The binder covers a patch of acylphosphatase from Fervidobacterium nodosum made largely of loops and adjoining strand residues. This surface offers aromatic and aliphatic side chains, acidic groups and glycines with accessible backbone. A 94-residue minibinder lays its second and third helices across it.

Target sequence: MLEVWKKWNVRGVVQGVGFRHFVKNVARAIGVRGYVKNEDDGSVTIVAGGNDEQIKELFRRIMEGNGWSYISDYDEIDLPKQEYKDFHVEF

Starting binder sequence: MSALEAAYEGSTEAEVRRRIRRAIRAIESRERTLEIILARIERVREALRRGEAGEERNRRELARLERARVILEIQLRDRRIELAVDLRLLRRFQ

The predicted pose of the binder on its target:
């Protein structure tokens, strides 16, 4: 079973709209590990690990949003394996 | 004096300067997002005016964009107030 690790930085209306809790809840429901964090510049960073299908599903749900969030653009990079056992909000 | 201004009393110059840099970055990011959202609103409105296929999808997207615009304008207002407070505080160190 191959693990995929991604880091996304998402921009838009993503802070102050319940987005971090939304990402955490979706990630935990799918079984994705990692974290989500607000950045000082108004963006949100998401580090996510799982199999390819889990990562694709998480990304799809993130891009759909929670009804209040809106992602205008994002960056994606591949990461080496990380050592997260759960998914949490980072402060 | 707002609650925000009262909370900033007693700050060091370094703390004020750090907050200013953070506020400027946050404002600039949100201004860029607003430009993108306004352009997308205009594109979707034009598609609706021309009667293009996918009218229901376009109406839903317009509602999403308009909601995002309102939230963003409120956030920009709040960040600009915060910046103005910190700029006033910075002058007290000079």
């Amino acid at each position: 079973m191959l693990e995929v690790w991604k880091k996304w930085n998402v921009r838009g209306v993503v802070q102050g709209v319940g987005f971090r809790h939304f990402v955490k809840n979706v990630a935990r429901a799918i079984g994705v590990r990692g974290y989500v964090k607000n950045e000082d510049d108004g963006s949100v960073t998401i580090v996510a690990g799982g199999n390819d299908e889990q990562i694709k599903e998480l990304f799809r749900r993130i891009m759909e949003g929670n009804g209040w969030s809106y992602i205008s653009d994002y960056d994606e990079i591949d990461l080496p394996k990380q050592e997260y056992k759960d998914f949490h909000v980072e402060f | 004096m707002s609650a925000l201004e009262a909370a900033y009393e007693g700050s060091t110059e370094a703390e004020v300067r750090r907050r200013i840099r953070r506020a400027i970055r946050a404002i600039e990011s949100r201004e860029r997002t607003l430009e993108i959202i306004l352009a997308r609103i205009e594109r979707v409105r034009e598609a609706l005016r021309r009667g293009e296929a996918g009218e229901e999808r376009n109406r839903r997207e317009l509602a999403r964009l308009e909601r995002a615009r309102v939230i963003l304008e409120i956030q920009l207002r709040d960040r600009r107030i915060e910046l103005a407070v910190d700029l006033r505080l910075l002058r007290r160190f000079q």

All structures and outcomes here come from computation, and no affinity has been measured. Each variant is built on the template, meaning the best design so far, and compared with it.

## Variant 1: S29T

S29T, in helix 2, is predicted to be neutral. The serine hydrogen-bonds to the backbone of target D41, whereas threonine rests against target R11. One contact replaces another, and the template keeps its serine.

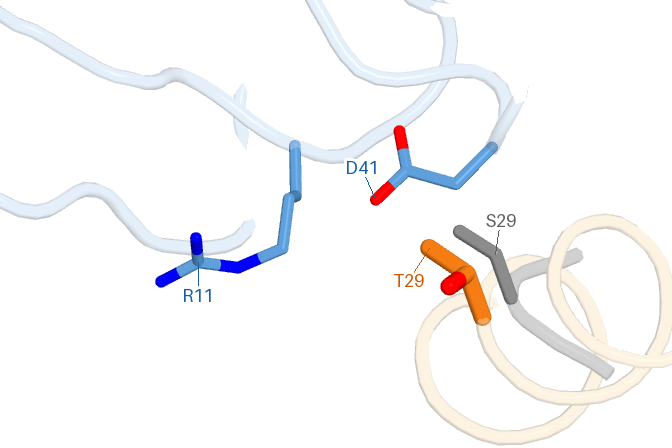
S29T beside target R11 and D41, with the old side chain in gray, the new one in orange and target residues in blue. Dashes in these pictures mark polar contacts in a single prediction; the discussion ignores those that don't recur across predictions.

## Variant 2: E61M and R67K

Together, E61M and R67K in helix 3 leave predicted binding about the same and are not retained. Binder position 61 gives up a marginal contact with target Y70. At 67, lysine preserves arginine's hydrogen bond to the backbone of target G67 and lies against target W68, suggesting that either long, basic side chain can serve.

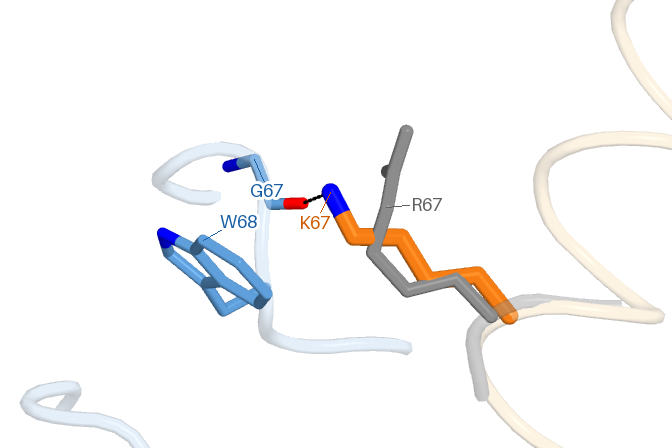
R67K with target G67 and W68.

## Variant 3: R64M

With R64M in helix 3, the modelled interaction gets weaker, so arginine stays. Both side chains contact target Y70, but in the variant binder R40 loses its hydrogen bonds to that tyrosine and to the backbone of target S72. The cost may therefore be indirect, arising in the neighboring polar contacts.

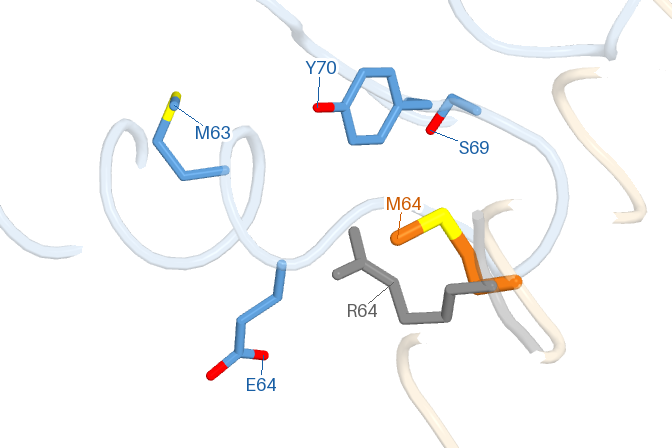
R64M with target M63, E64, S69 and Y70.

## Variant 4: R67F

R67F is expected to reduce affinity and is set aside. Phenylalanine meets target W68, but its ring cannot donate arginine's hydrogen bond to the backbone of target G67. Since lysine keeps that bond and is tolerated, a donor or a positive charge appears to matter here.

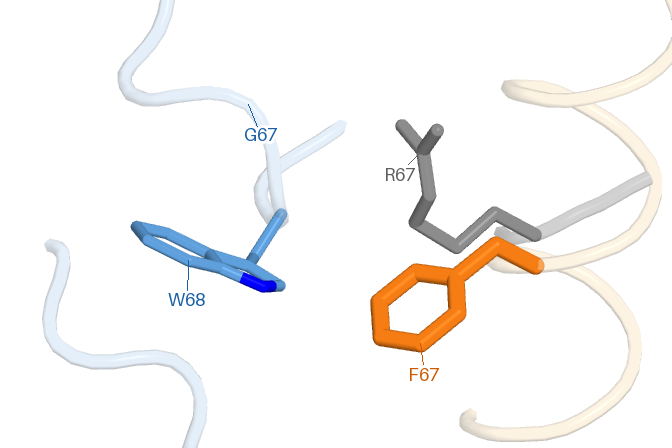
R67F with target G67 and W68.

## Variant 5: I20V

Shortening a helix 2 side chain through I20V has little effect on predicted affinity. Neither residue makes a lasting contact with the target, and the template is unchanged.

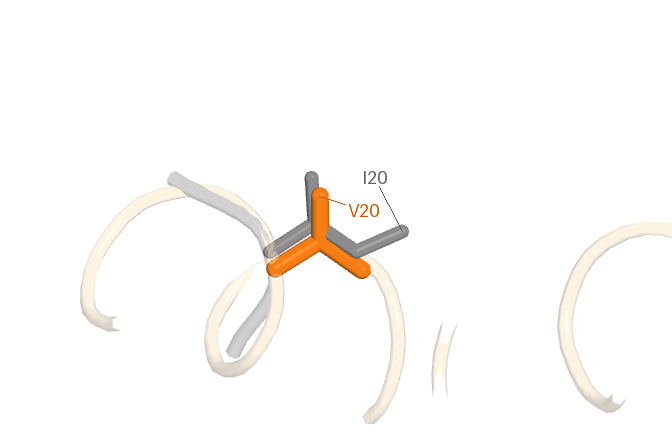
I20V, with no target residue near enough to show.

## Variant 6: S29A and R30S

The helix 2 pair S29A and R30S is predicted to be neutral and is not adopted. Alanine drops the hydrogen bond to the backbone of target D41, while serine at 30 loses arginine's glancing contacts with target Q15 and G42. These interactions seem dispensable, perhaps because water can readily replace them.

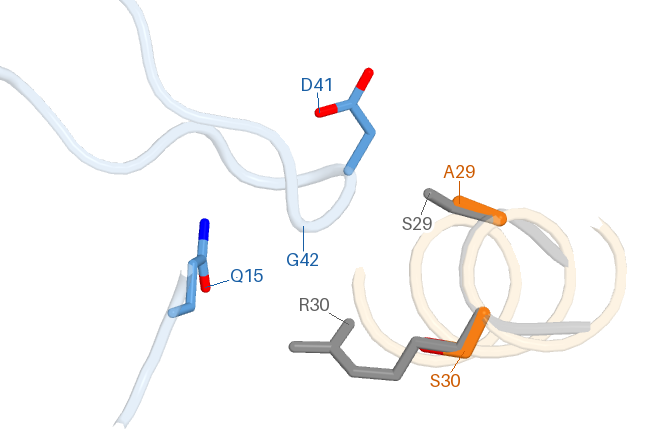
S29A and R30S with target Q15, D41 and G42.

## Variant 7: I27V

I27V leaves the modelled interaction essentially unchanged. This helix 2 position has no consistent target partner with either side chain, and isoleucine remains.

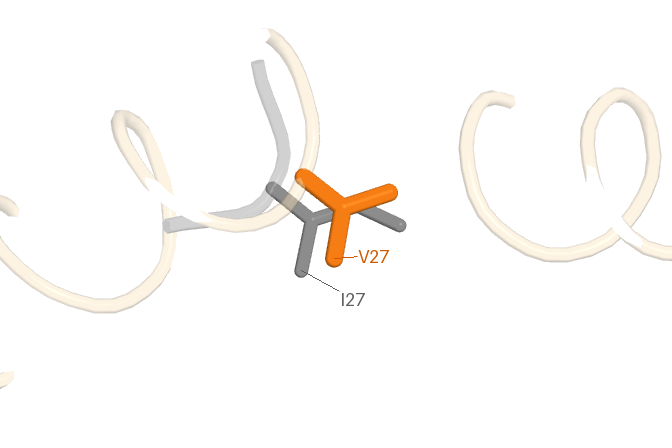
I27V, with no target residue within drawing range.

## Variant 8: A68G

The A68G variant is a far poorer predicted binder and is discarded. Alanine in helix 3 sits against target Y70, whereas glycine only grazes target V13, and binder R40 loses its bond to the backbone of target S72. Removing the methyl group probably leaves a packing gap, and glycine may also loosen the helix.

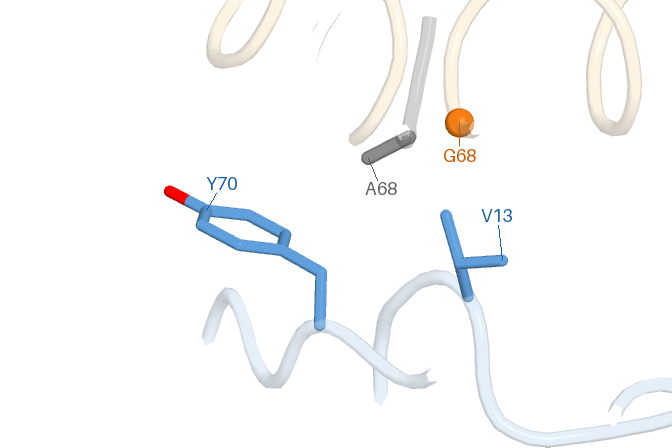
A68G with target V13 and Y70.

## Variant 9: I37W

I37W in helix 2 is predicted to be strongly deleterious and is dropped. Isoleucine supplies a nonpolar surface for target Y70. With tryptophan, the binder cannot be placed reliably, so its new contacts are unknown. The large indole plausibly does not fit.

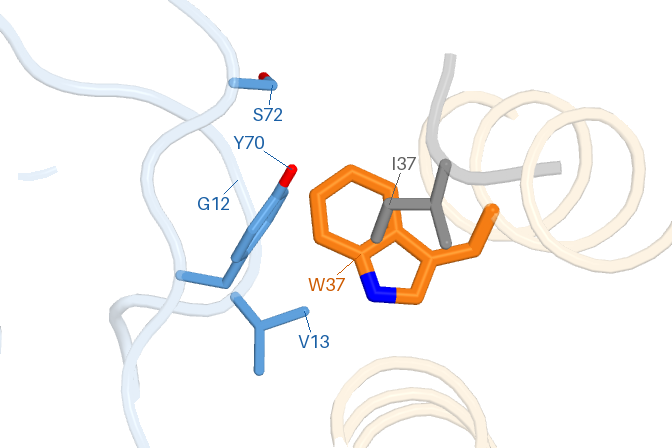
I37W with target G12, V13, Y70 and S72.

## Variant 10: A26V and R30Y

Combining A26V and R30Y in helix 2 gives a better predicted binder, which becomes the template. Alanine only skims target D40 and D41, while valine settles against D41. Tyrosine, like the arginine before it, brushes target Q15 and G42, and it also just reaches G12. Binder S29 loses its backbone bond to target D41, and binder I71 its contact with target V17. Closer packing at 26 may outweigh these losses, but neither mutation is tested alone.

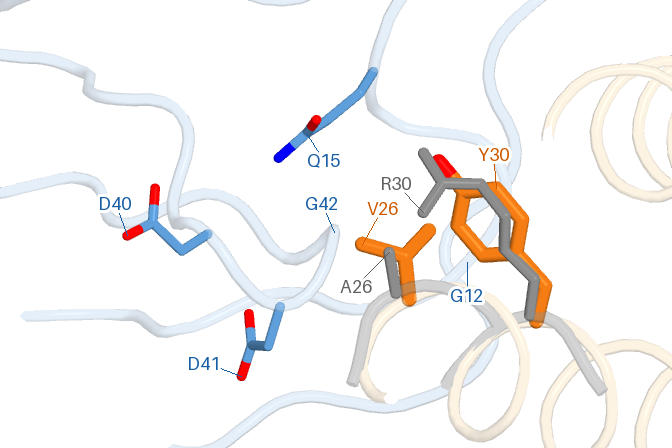
A26V and R30Y with target G12, Q15, D40, D41 and G42.

## Variant 11: Q75T

The Q75T variant is predicted to bind more weakly than the new template, so glutamine stays. From helix 3, it hydrogen-bonds to the backbone of target Q15. Threonine is also polar but apparently too short, and holds no stable target contact. Binder I71 also parts from target W68.

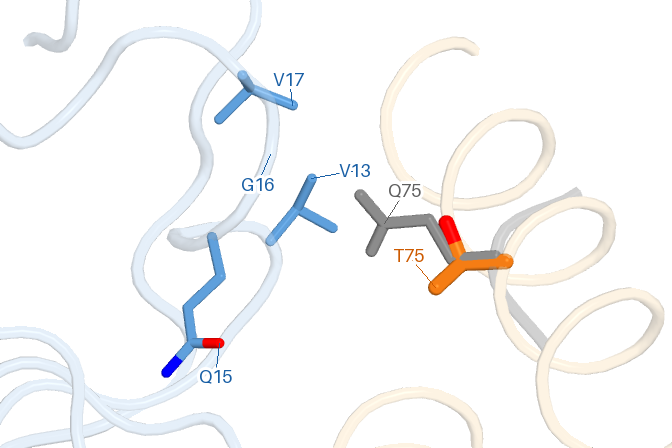
Q75T with target V13, Q15, G16 and V17.

## Variant 12: S29H and T33L

With S29H and T33L in helix 2, the modelled interaction gets much weaker, and neither is kept. Histidine trades serine's faint contact with target D41 for packing against R11, and leucine, like threonine, lies on target G12. Elsewhere, binder I36 loses its packing and binder R40 its backbone bond at target S72, while binder I71 exchanges target W68 for V17. The added bulk may displace the binder, though either mutation could be responsible.

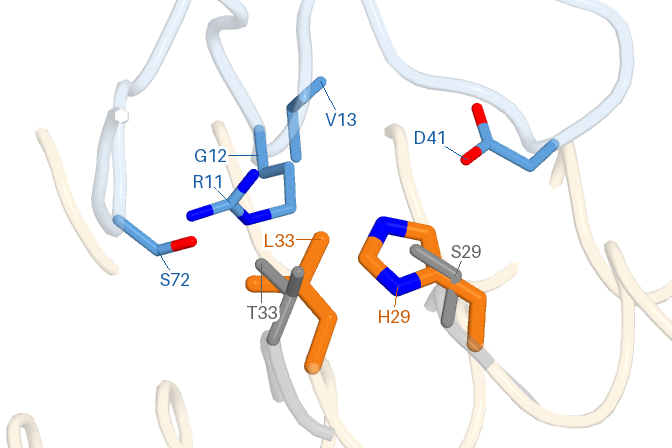
S29H and T33L with target R11, G12, V13, D41 and S72.

## Variant 13: E61R and L65H

E61R with L65H, both in helix 3, is expected to leave affinity much as it is. Histidine retains leucine's packing against target Y70 and adds a hydrogen bond to it, while arginine loses glutamate's slight contact there. Binder I71 no longer meets target W68. That loss, or the cost of stripping water from histidine, may offset the new bond. The pair is not carried forward.

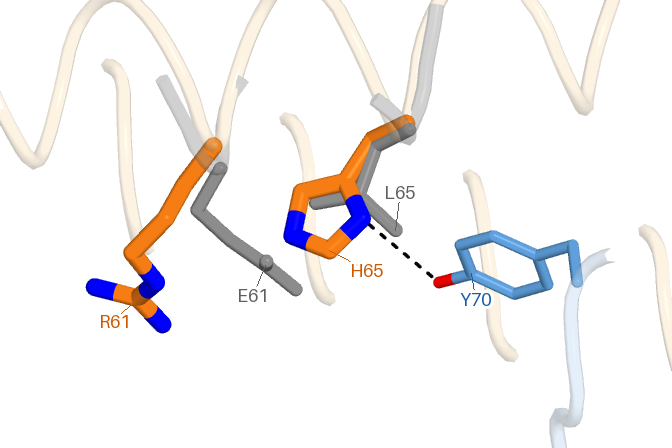
E61R and L65H with target Y70.

## Variant 14: T33S

T33S is expected to enhance affinity and joins the template. Threonine simply rests on target G12, but serine hydrogen-bonds to both the G12 backbone and target S72. Binder I36 also gains contact with target D73. Serine keeps the hydroxyl while shedding a methyl group, which probably lets it turn toward partners in a tight space.

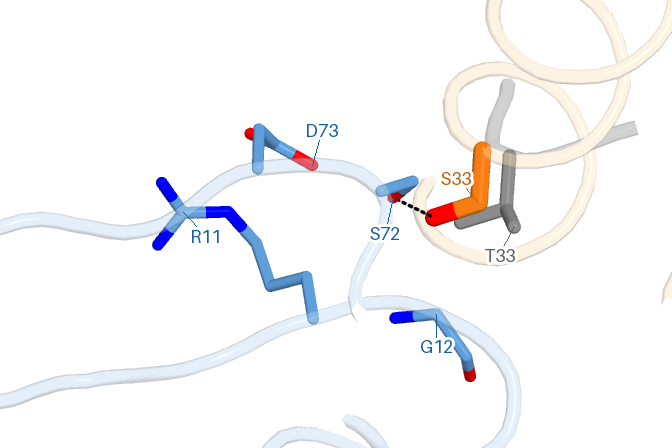
T33S with target R11, G12, S72 and D73.

## Variant 15: E52A

E52A is predicted to be neutral and is not retained. The position lies in a binder loop, where neither glutamate nor alanine consistently engages the target.

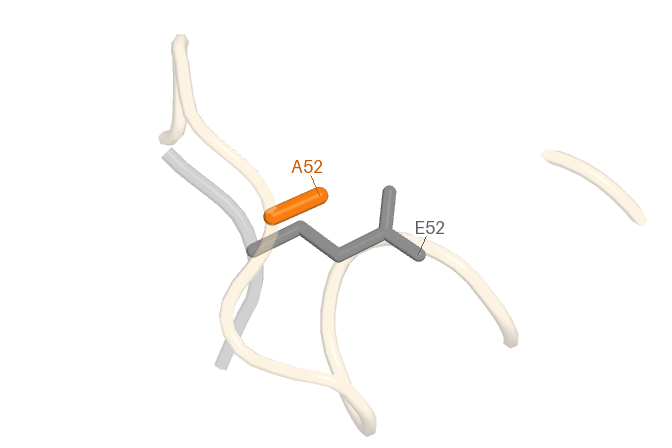
E52A, with no target residue close enough to appear.

## Variant 16: R22Y and V26D

A variant carrying R22Y and V26D is predicted to bind far more weakly and is rejected. In the template, these helix 2 residues lie against target D40 and D41, respectively. The variant has no dependable bound arrangement to inspect. Removing a positive charge and adding a negative one beside two aspartates suggests repulsion, although the effects of the two mutations cannot be separated.

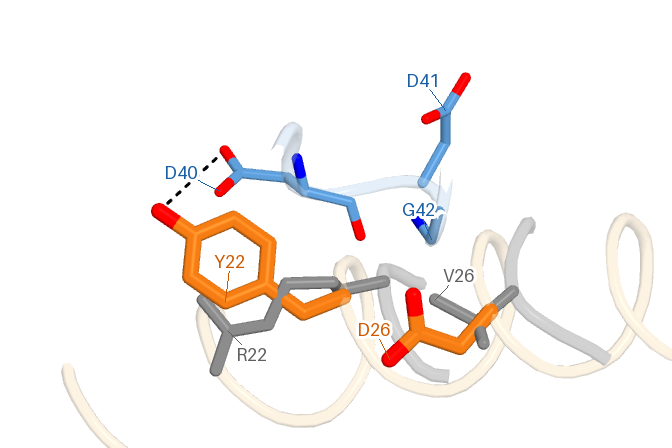
R22Y and V26D with target D40, D41 and G42.

## Variant 17: A68Y

A68Y makes a much poorer predicted binder, so alanine remains. Tyrosine extends alanine's contact with target Y70 to W68 and S69 as well. However, binder S33 loses its bond to the backbone of target G12, and binder R64 leaves target Y70. The ring probably props the surfaces apart. Taken with A68G, this suggests a space suited to a methyl group.

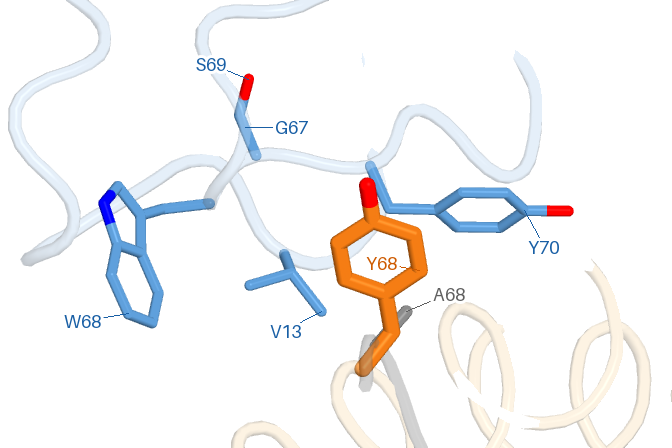
A68Y with target V13, G67, W68, S69 and Y70.

## Variant 18: D86A

Predicted affinity hardly changes with D86A. Neither side chain at this helix 3 position maintains a target contact, and the template keeps aspartate.

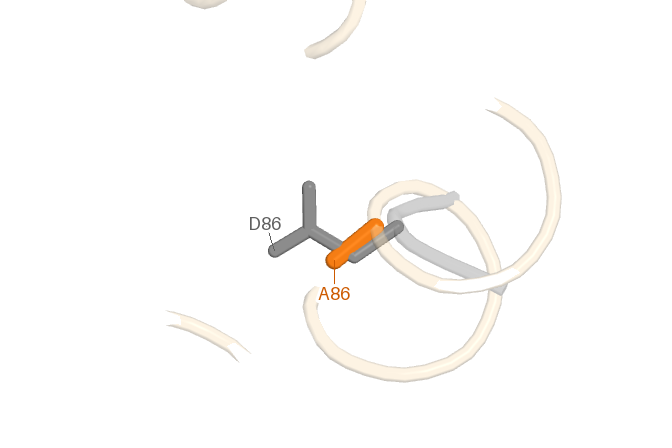
D86A, with no target residue near enough to draw.

## The resulting design

Variant 14 is the best design overall. It carries A26V, R30Y and T33S and is predicted to bind far more tightly than the starting binder, with a confidently modelled interface.

Final binder sequence: MSALEAAYEGSTEAEVRRRIRRAIRVIESYERSLEIILARIERVREALRRGEAGEERNRRELARLERARVILEIQLRDRRIELAVDLRLLRRFQ

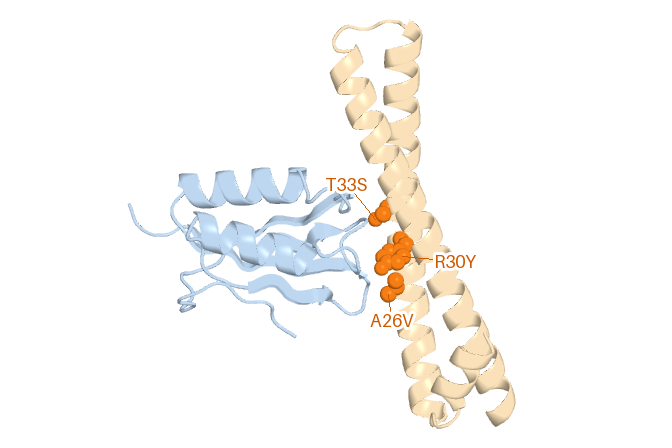
The whole final complex, with the target in pale blue, the binder in pale orange and the side chains changed by A26V, R30Y and T33S as orange spheres.

## What this target wants from a binder

The predictions favor a close fit around target Y70, supplied by binder I37, R64, L65 and A68, with binder R40 hydrogen-bonding to the tyrosine and to the backbone of target S72. Alanine is preferred at binder position 68 and a moderate aliphatic side chain at 37, while 65 tolerates histidine, at least alongside E61R. Binder I36, I71 and L72 add nonpolar packing, though no variant tests them directly.

The predictions also favor hydrogen-bonding side chains of suitable reach for the target's backbone: serine at binder 33 for target G12, arginine or lysine at 67 for target G67, and glutamine at 75 for target Q15. Near target D40 and D41, the preferred binder combination is R22 with V26 and Y30. Binder positions 20, 27, 52, 61 and 86 appear indifferent to the mutations tried.

On the same computed evidence, a binder should avoid large rings at 37 and 68, glycine at 68, nonpolar replacements at 64 and 67, and a short side chain at 75. It should also avoid added bulk at 29 and 33 together, and a shift toward negative charge opposite the target's paired aspartates.